# A minibinder on the helical surface of CutA

The binder covered a largely helical patch of the divalent-cation tolerance protein CutA, where small and nonpolar residues lay among histidines, glutamates and a lysine, beside the target's C-terminal end.

Target sequence: MSDSEAVVILCTTPDEATAQELAAHVLGEKLAACATLLPGASSLYYWEGKLQQEYEVQMLLKSDRQHQQALLAYLKQHHPHQTPELLVLPVMTGDKDYLSWINASLN

Starting binder, 65 residues: QPETLMEYFYRKVLENIERFDERQAVYILKYAQGQVPKSKRERRLQKAAIKALKRQIRERRAAAQ

The predicted pose of the binder on its target:
Amino acid sequence: MSDSEAVVILCTTPDEATAQELAAHVLGEKLAACATLLPGASSLYYWEGKLQQEYEVQMLLKSDRQHQQALLAYLKQHHPHQTPELLVLPVMTGDKDYLSWINASLN
Amino acid sequence: QPETLMEYFYRKVLENIERFDERQAVYILKYAQGQVPKSKRERRLQKAAIKALKRQIRERRAAAQ
Repeated sequence: MSDSEAVVILCTTPDEATAQELAAHVLGEKLAACATLLPGASSLYYWEGKLQQEYEVQMLLKSDRQHQQALLAYLKQHHPHQTPELLVLPVMTGDKDYLSWINASLN
Repeated sequence: QPETLMEYFYRKVLENIERFDERQAVYILKYAQGQVPKSKRERRLQKAAIKALKRQIRERRAAAQ
């Protein structure tokens, strides 16, 4: 059982401009406290039996369980892909000051 | 008239203005400054949001020292 309400949402985008736009909106609407953008991700998967490789930007969105549903809904609605990567990772534990900051930023 | 996505965004930024720290406000400001408004209402909201963000940044910097 985690000792925090914090979550990290994983979301990939096809380019940095898309990631920056989504980040600005979710920060401005206070759905996320922080957005970390990692360009240069390489995603490998099979499509119709052929190995595909896509270069993407990995977003790490720090939020909490109270805003999780609204954040996921925003990302899905405004993502350019029909089935975007949207995964929620509960934060098991972390630095108390950082976790408190996330909570204060969102609540 | 229904709100556009950008009008909603600016309104939410204005509603949350005092809750942004400096780094959050700087990031949102750069994004807002790069947008081309599609109507007079959107332009008015954009200008208000940019002004508020610049003030928030100044206040946060002053509070830091």

The binder's first two helices and their connecting loop faced the target around A24, H25, L27 and G28. Each round changed the best design so far, called the reference. All structures and outcomes here were computational predictions, and real binding may differ.

## Around target K30 and H25

Round 1 made K12I/Q24N. Binder K12, in helix 1, had rested against target E29, while Q24, in helix 2, had hydrogen-bonded to target K30, S105 and the A33 backbone. Predicted binding was far weaker. No reliable complex emerged, but a lost positive charge or a shortened amide could have been responsible.

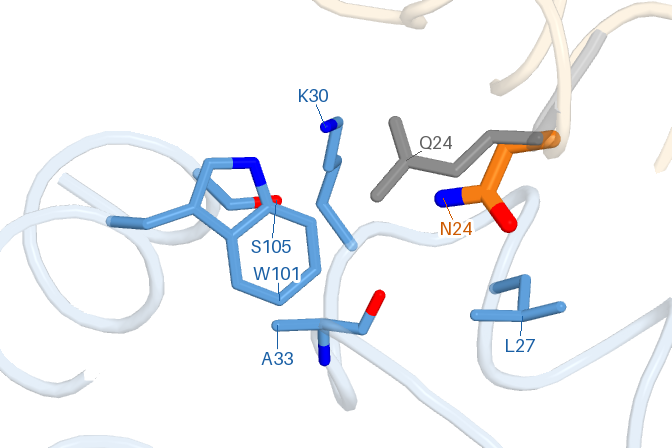
Q24N overlaid on the reference pose, with the old side chain gray, the new one orange, and target residues including K30, A33 and S105 blue. These views use one predicted model apiece and draw its polar contacts as dashes; the text follows the consensus of the predictions, so the two can differ.

Round 2 tried V13A/I28V/Y31E. Binder V13 had touched target G28, I28 had met target L27, and Y31 had covered target E21, A24 and H25, hydrogen-bonding to the histidine. The variant was far inferior by the score and could not be placed with confidence. All three changes removed nonpolar bulk, which probably loosened the fit.

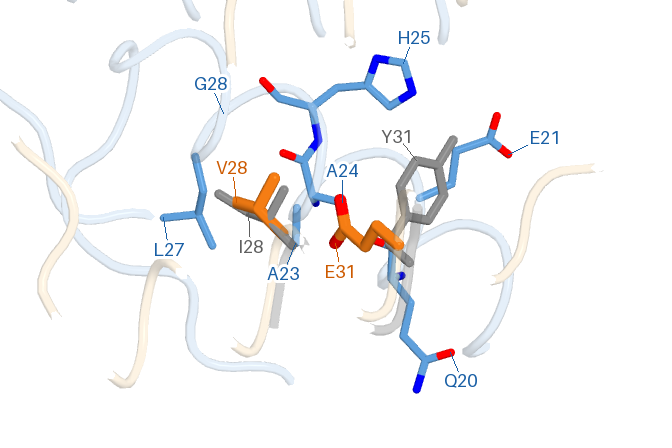
Y31E and I28V on the reference pose, near target E21, A24, H25 and L27.

In round 3 came R19Q/D21L/Q24N. Binder R19 had engaged target K30 and the backbone of S105 and L106, loop residue D21 had grazed target W101, and Q24 had supplied its hydrogen bonds. This design was predicted to bind much worse. Its position was uncertain, though shorter side chains at 19 and 24 may have missed their polar partners.

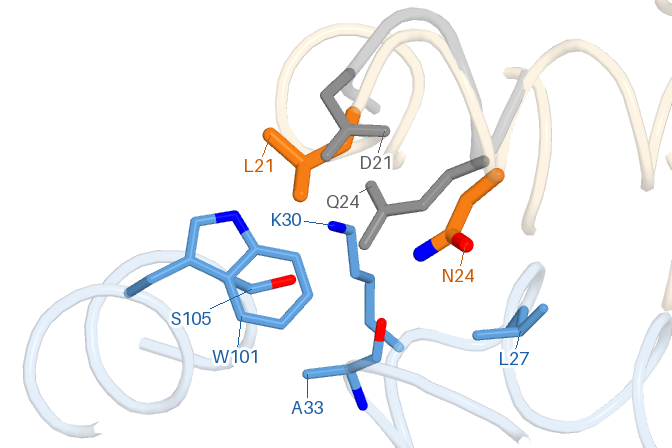
Q24N and D21L on the reference pose, beside target K30, W101 and S105.

Round 4 combined L5Y/R19Q/Y31A. Binder L5, early in helix 1, had lain against target H25 and H78, while R19 had met target K30 and Y31 had also covered H25. Predicted binding weakened greatly, and without a dependable structure the three effects could not be separated.

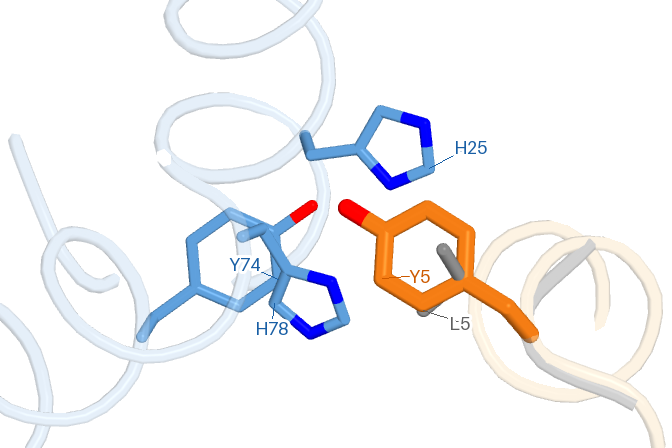
L5Y on the reference pose, with target H25, Y74 and H78.

Round 5 made Y31F alone, removing the hydroxyl from the binder ring that had hydrogen-bonded to target H25. By the score, the result was far inferior. No trustworthy pose remained, suggesting that this hydrogen bond helped fix helix 2 in a way the ring alone could not.

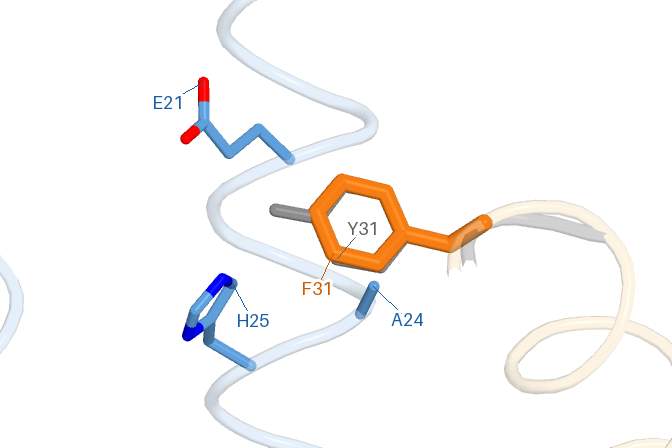
Y31F on the reference pose, facing target E21, A24 and H25.

Round 6, L5D/Y31T, replaced two binder residues that had both contacted target H25. It was predicted to bind far worse, with no settled placement. Aspartate would be costly to bury where leucine had been, and threonine's hydroxyl probably lacked tyrosine's reach.

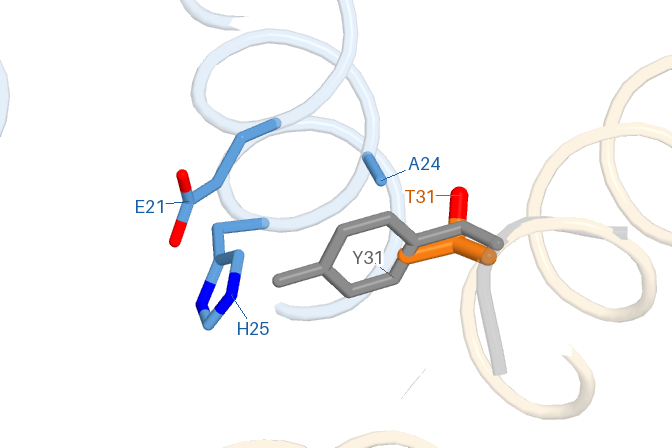
Y31T on the reference pose, near target E21, A24 and H25.

Round 7 introduced L5R where the binder's leucine had touched target H25 and H78. Predicted binding was much weaker. Yet arginine kept both contacts, formed a salt bridge with target E21 and hydrogen-bonded to target Y74. These contacts did not explain the loss, a reminder that added polar bonds need not improve a design.

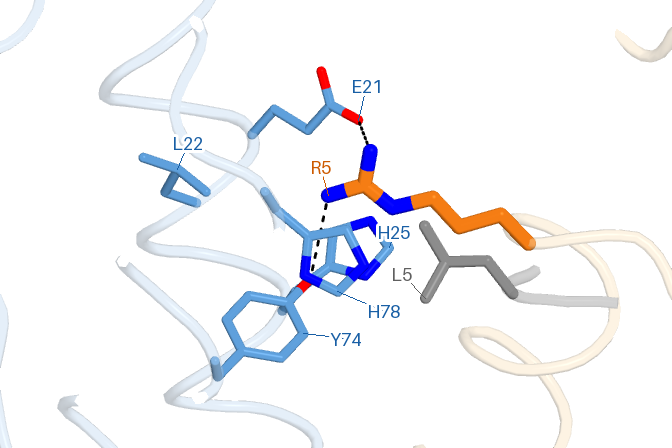
L5R among target E21, H25, Y74 and H78.

Round 8 applied L5I/F20K/Q24A. Binder L5 had met the two target histidines, F20 in the loop had covered target G28 and K30, and Q24 had bonded to target K30, A33 and S105. The design was far inferior by the score, and its binding geometry was unresolved. Lysine beside target K30 may have been repelled, and alanine could make no side-chain hydrogen bonds. The starting design remained the reference.

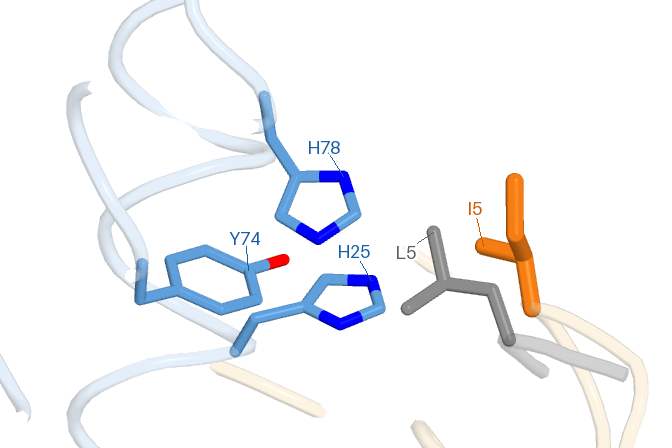
L5I on the reference pose, next to target H25, Y74 and H78.

## The end of the target helix, from A24 to K30

Round 9 made Y8R/K51R. Binder Y8, in helix 1, had leaned on target E29, whereas K51, in helix 3, had no lasting target contact. Predicted binding was stronger, and both changes entered the reference. R8 formed a salt bridge with E29, while R51 still lacked a steady partner. Charge pairing was the likelier cause, although this round did not isolate it.

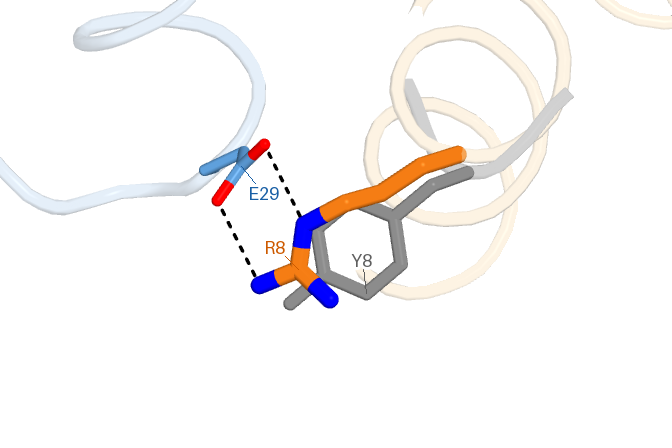
Y8R beside target E29.

Round 10 tried K12R at the binder's other contact with target E29. The variant was predicted to bind much worse. Arginine still touched E29 and bonded to its backbone, while binder R19 gained a bond to the target A104 backbone and I28 reached target G28. However, binder N16 lost its hydrogen bond to the G28 backbone, and R19 stopped packing against target K30. The bulkier charged group may have disturbed its neighbours.

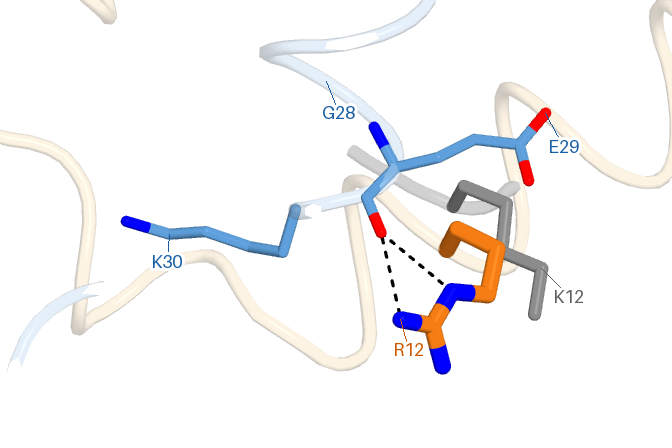
K12R with target G28, E29 and K30.

In round 11, I28L altered the helix 2 residue that had rested on target L27. This design was superior by the score and became the reference. Leucine contacted target A24 and G28 instead. Branching farther from the backbone probably suited the shallow surface over these small residues, and leucine also tends to favor helices.

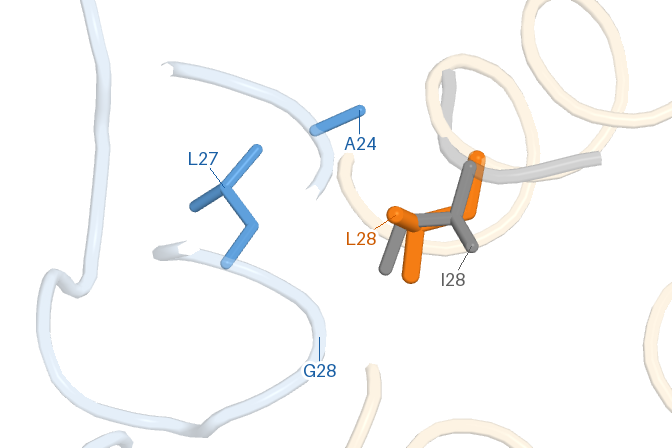
I28L against target A24, L27 and G28.

Round 12 paired R8I/F9Y. Binder R8 had formed the salt bridge to target E29, and F9 had lain over target A24 and H25. Predicted binding became far weaker, with no convincing arrangement of the chains. Isoleucine could not pair with the charge, and the new hydroxyl may have been hard to bury.

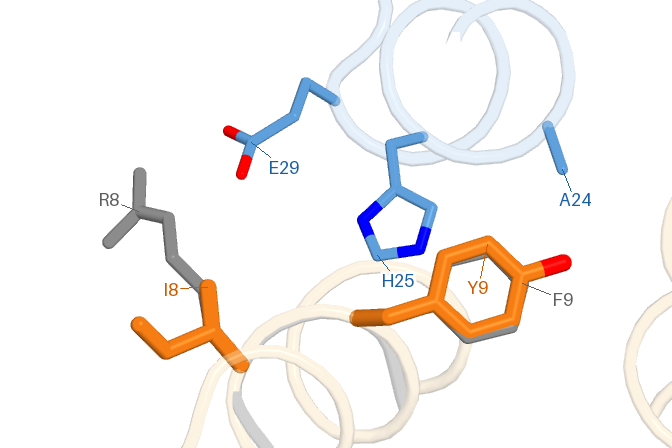
F9Y and R8I on the reference pose, near target A24, H25 and E29.

Round 13 made R8K/N16K. Binder R8 had paired with target E29, while N16 had bonded to the target G28 backbone and touched K30. The variant proved far inferior by the score. K8 only brushed E29, and K16 lay against E29 and K30 without the backbone bond. Positive charge alone apparently could not replace either geometry.

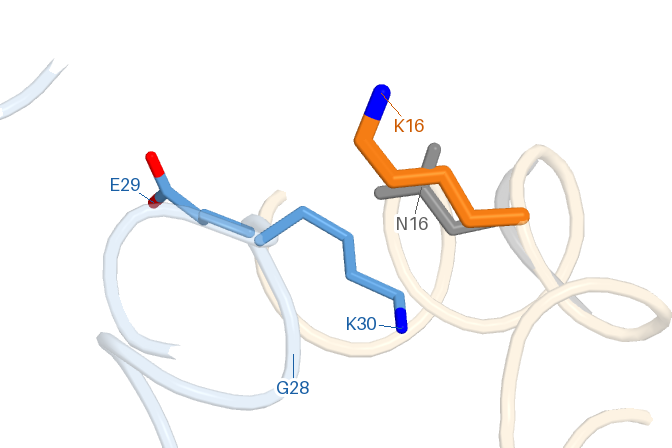
N16K beside target G28, E29 and K30.

Round 14 brought R19W/F20H. Binder R19 had held target K30 and the L106 backbone, and F20 had covered target G28 and K30. Much weaker binding was predicted. Tryptophan spread over target K30 and A104 through N107 without hydrogen bonds, while histidine only skimmed target L27 and G28. The broader contact at 19 seemingly failed to offset the lost bonds and looser loop packing.

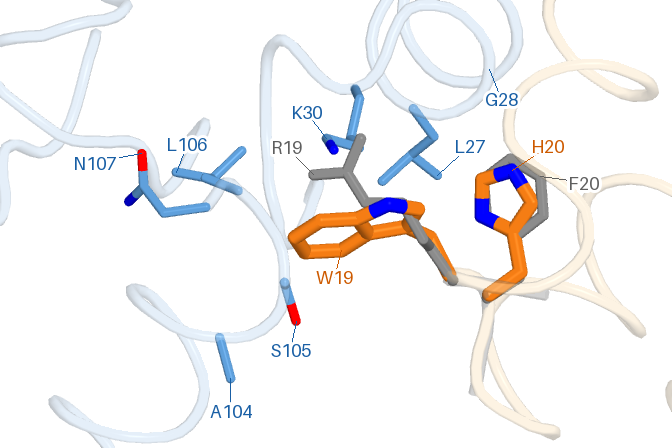
R19W and F20H near target G28, K30 and A104 through N107.

## Along the target helix, from Q20 to E29

Round 15 combined Y27F/K40A/R60E. Binder Y27, in helix 2, had bonded to the target Q20 backbone and covered A23, A24 and L27. K40 and R60, in helix 3, had no persistent target contact. The design was predicted to bind better, and all three changes were carried forward. F27 kept the nonpolar contacts without the bond, binder Y31 gained contact with Q20, and A40 and E60 made no steady contact. A plain ring may have suited this greasy patch, though helix 3 could have contributed indirectly.

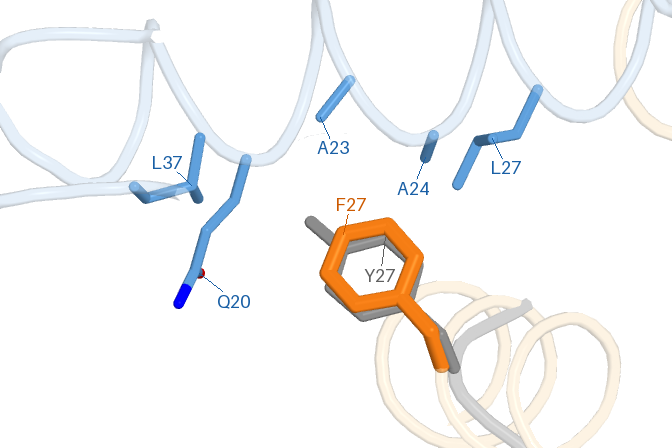
Y27F with target Q20, A23, A24 and L27.

Round 16 tried L5Q/M6H/N16H in helix 1. Binder L5 had touched target H25 and H78, M6 had grazed H25, and N16 had bonded to the target G28 backbone. Predicted binding was weaker. Q5 kept both histidine contacts and bonded to target Y74, H6 brushed target E21 and H25, and binder L28 gained contact with G28. H16 met target E29 and K30 but lacked the backbone bond, one plausible cause of the decline.

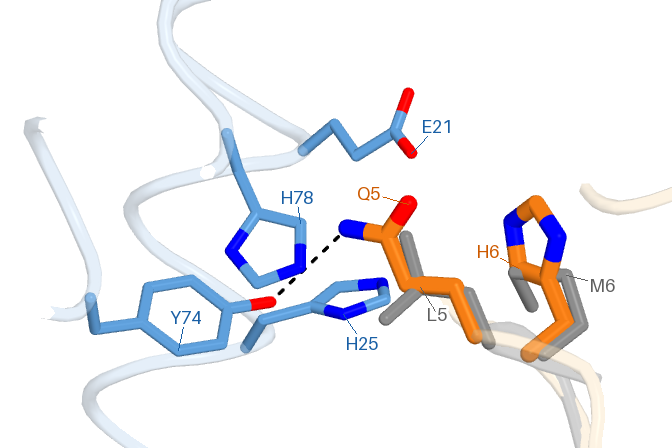
L5Q and M6H among target E21, H25, Y74 and H78.

Round 17 made R8Y/F27Y/K47R. Binder R8 had paired with target E29, F27 had covered target A23, A24 and L27, and K47 in helix 3 had no regular target partner. By the score, this variant was far inferior. Y8 touched and hydrogen-bonded to E29, Y27 regained its bond to target Q20, and L28 met target G28, but Y31 lost its Q20 contact. The new bonds probably did not repay the lost salt bridge and altered packing.

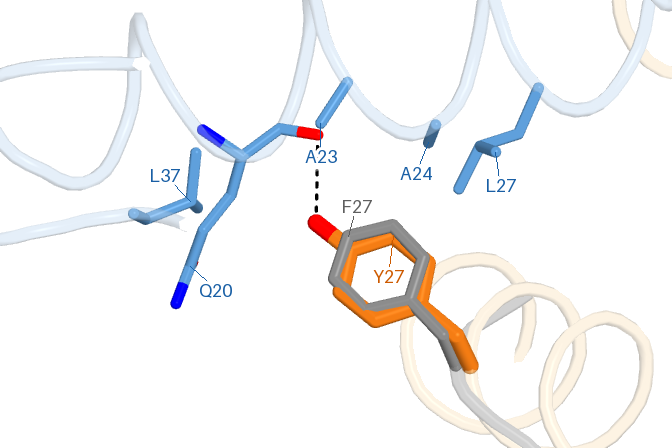
F27Y near target Q20, A23, A24 and L27.

Round 18 made R8M alone, replacing the binder's salt-bridge partner for target E29. It was predicted to bind far worse. Methionine scarcely reached E29, while binder L28 gained contact with target G28 and Y31 lost contact with target Q20. This single change supported the inference that arginine's charge pairing mattered.

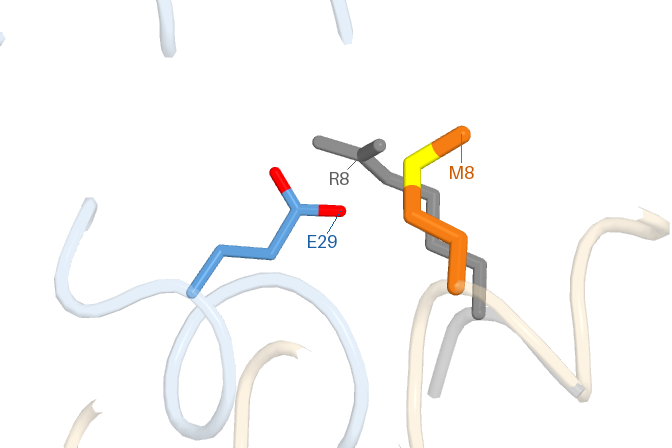
R8M beside target E29.

## The whole interface

The best design came from round 15 and carried Y8R/Y27F/I28L/K40A/K51R/R60E. Its predicted binding was far stronger than that of the starting design, and its interface was modelled with confidence.

Final binder: QPETLMERFYRKVLENIERFDERQAVFLLKYAQGQVPKSARERRLQKAAIRALKRQIREERAAAQ

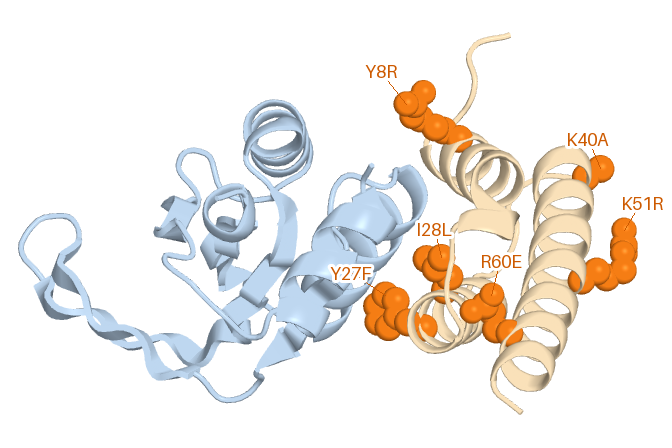
The final complex, with the target pale blue, the binder pale orange and side chains that differ from the start as orange spheres.

The predictions favored a nonpolar centre on the binder: L5 against target H25 and H78, F9 over A24 and H25, F20 over G28 and K30, F27 on A23, A24 and L27, and leucine at 28 against A24. Around it they favored precisely placed polar groups, most clearly binder R8 paired with target E29 and binder Y31 bonded to target H25. Lysine was preferred to arginine at binder position 12.

They also favored keeping binder N16, R19 and Q24, which hydrogen-bonded to the target backbone, although these, like F9 and F20, were only changed alongside other residues. The changes to avoid, on these predictions, were removing the Y31 hydroxyl, replacing R8, putting a charge at binder position 5, and giving up bonds to the target backbone for extra contacts elsewhere.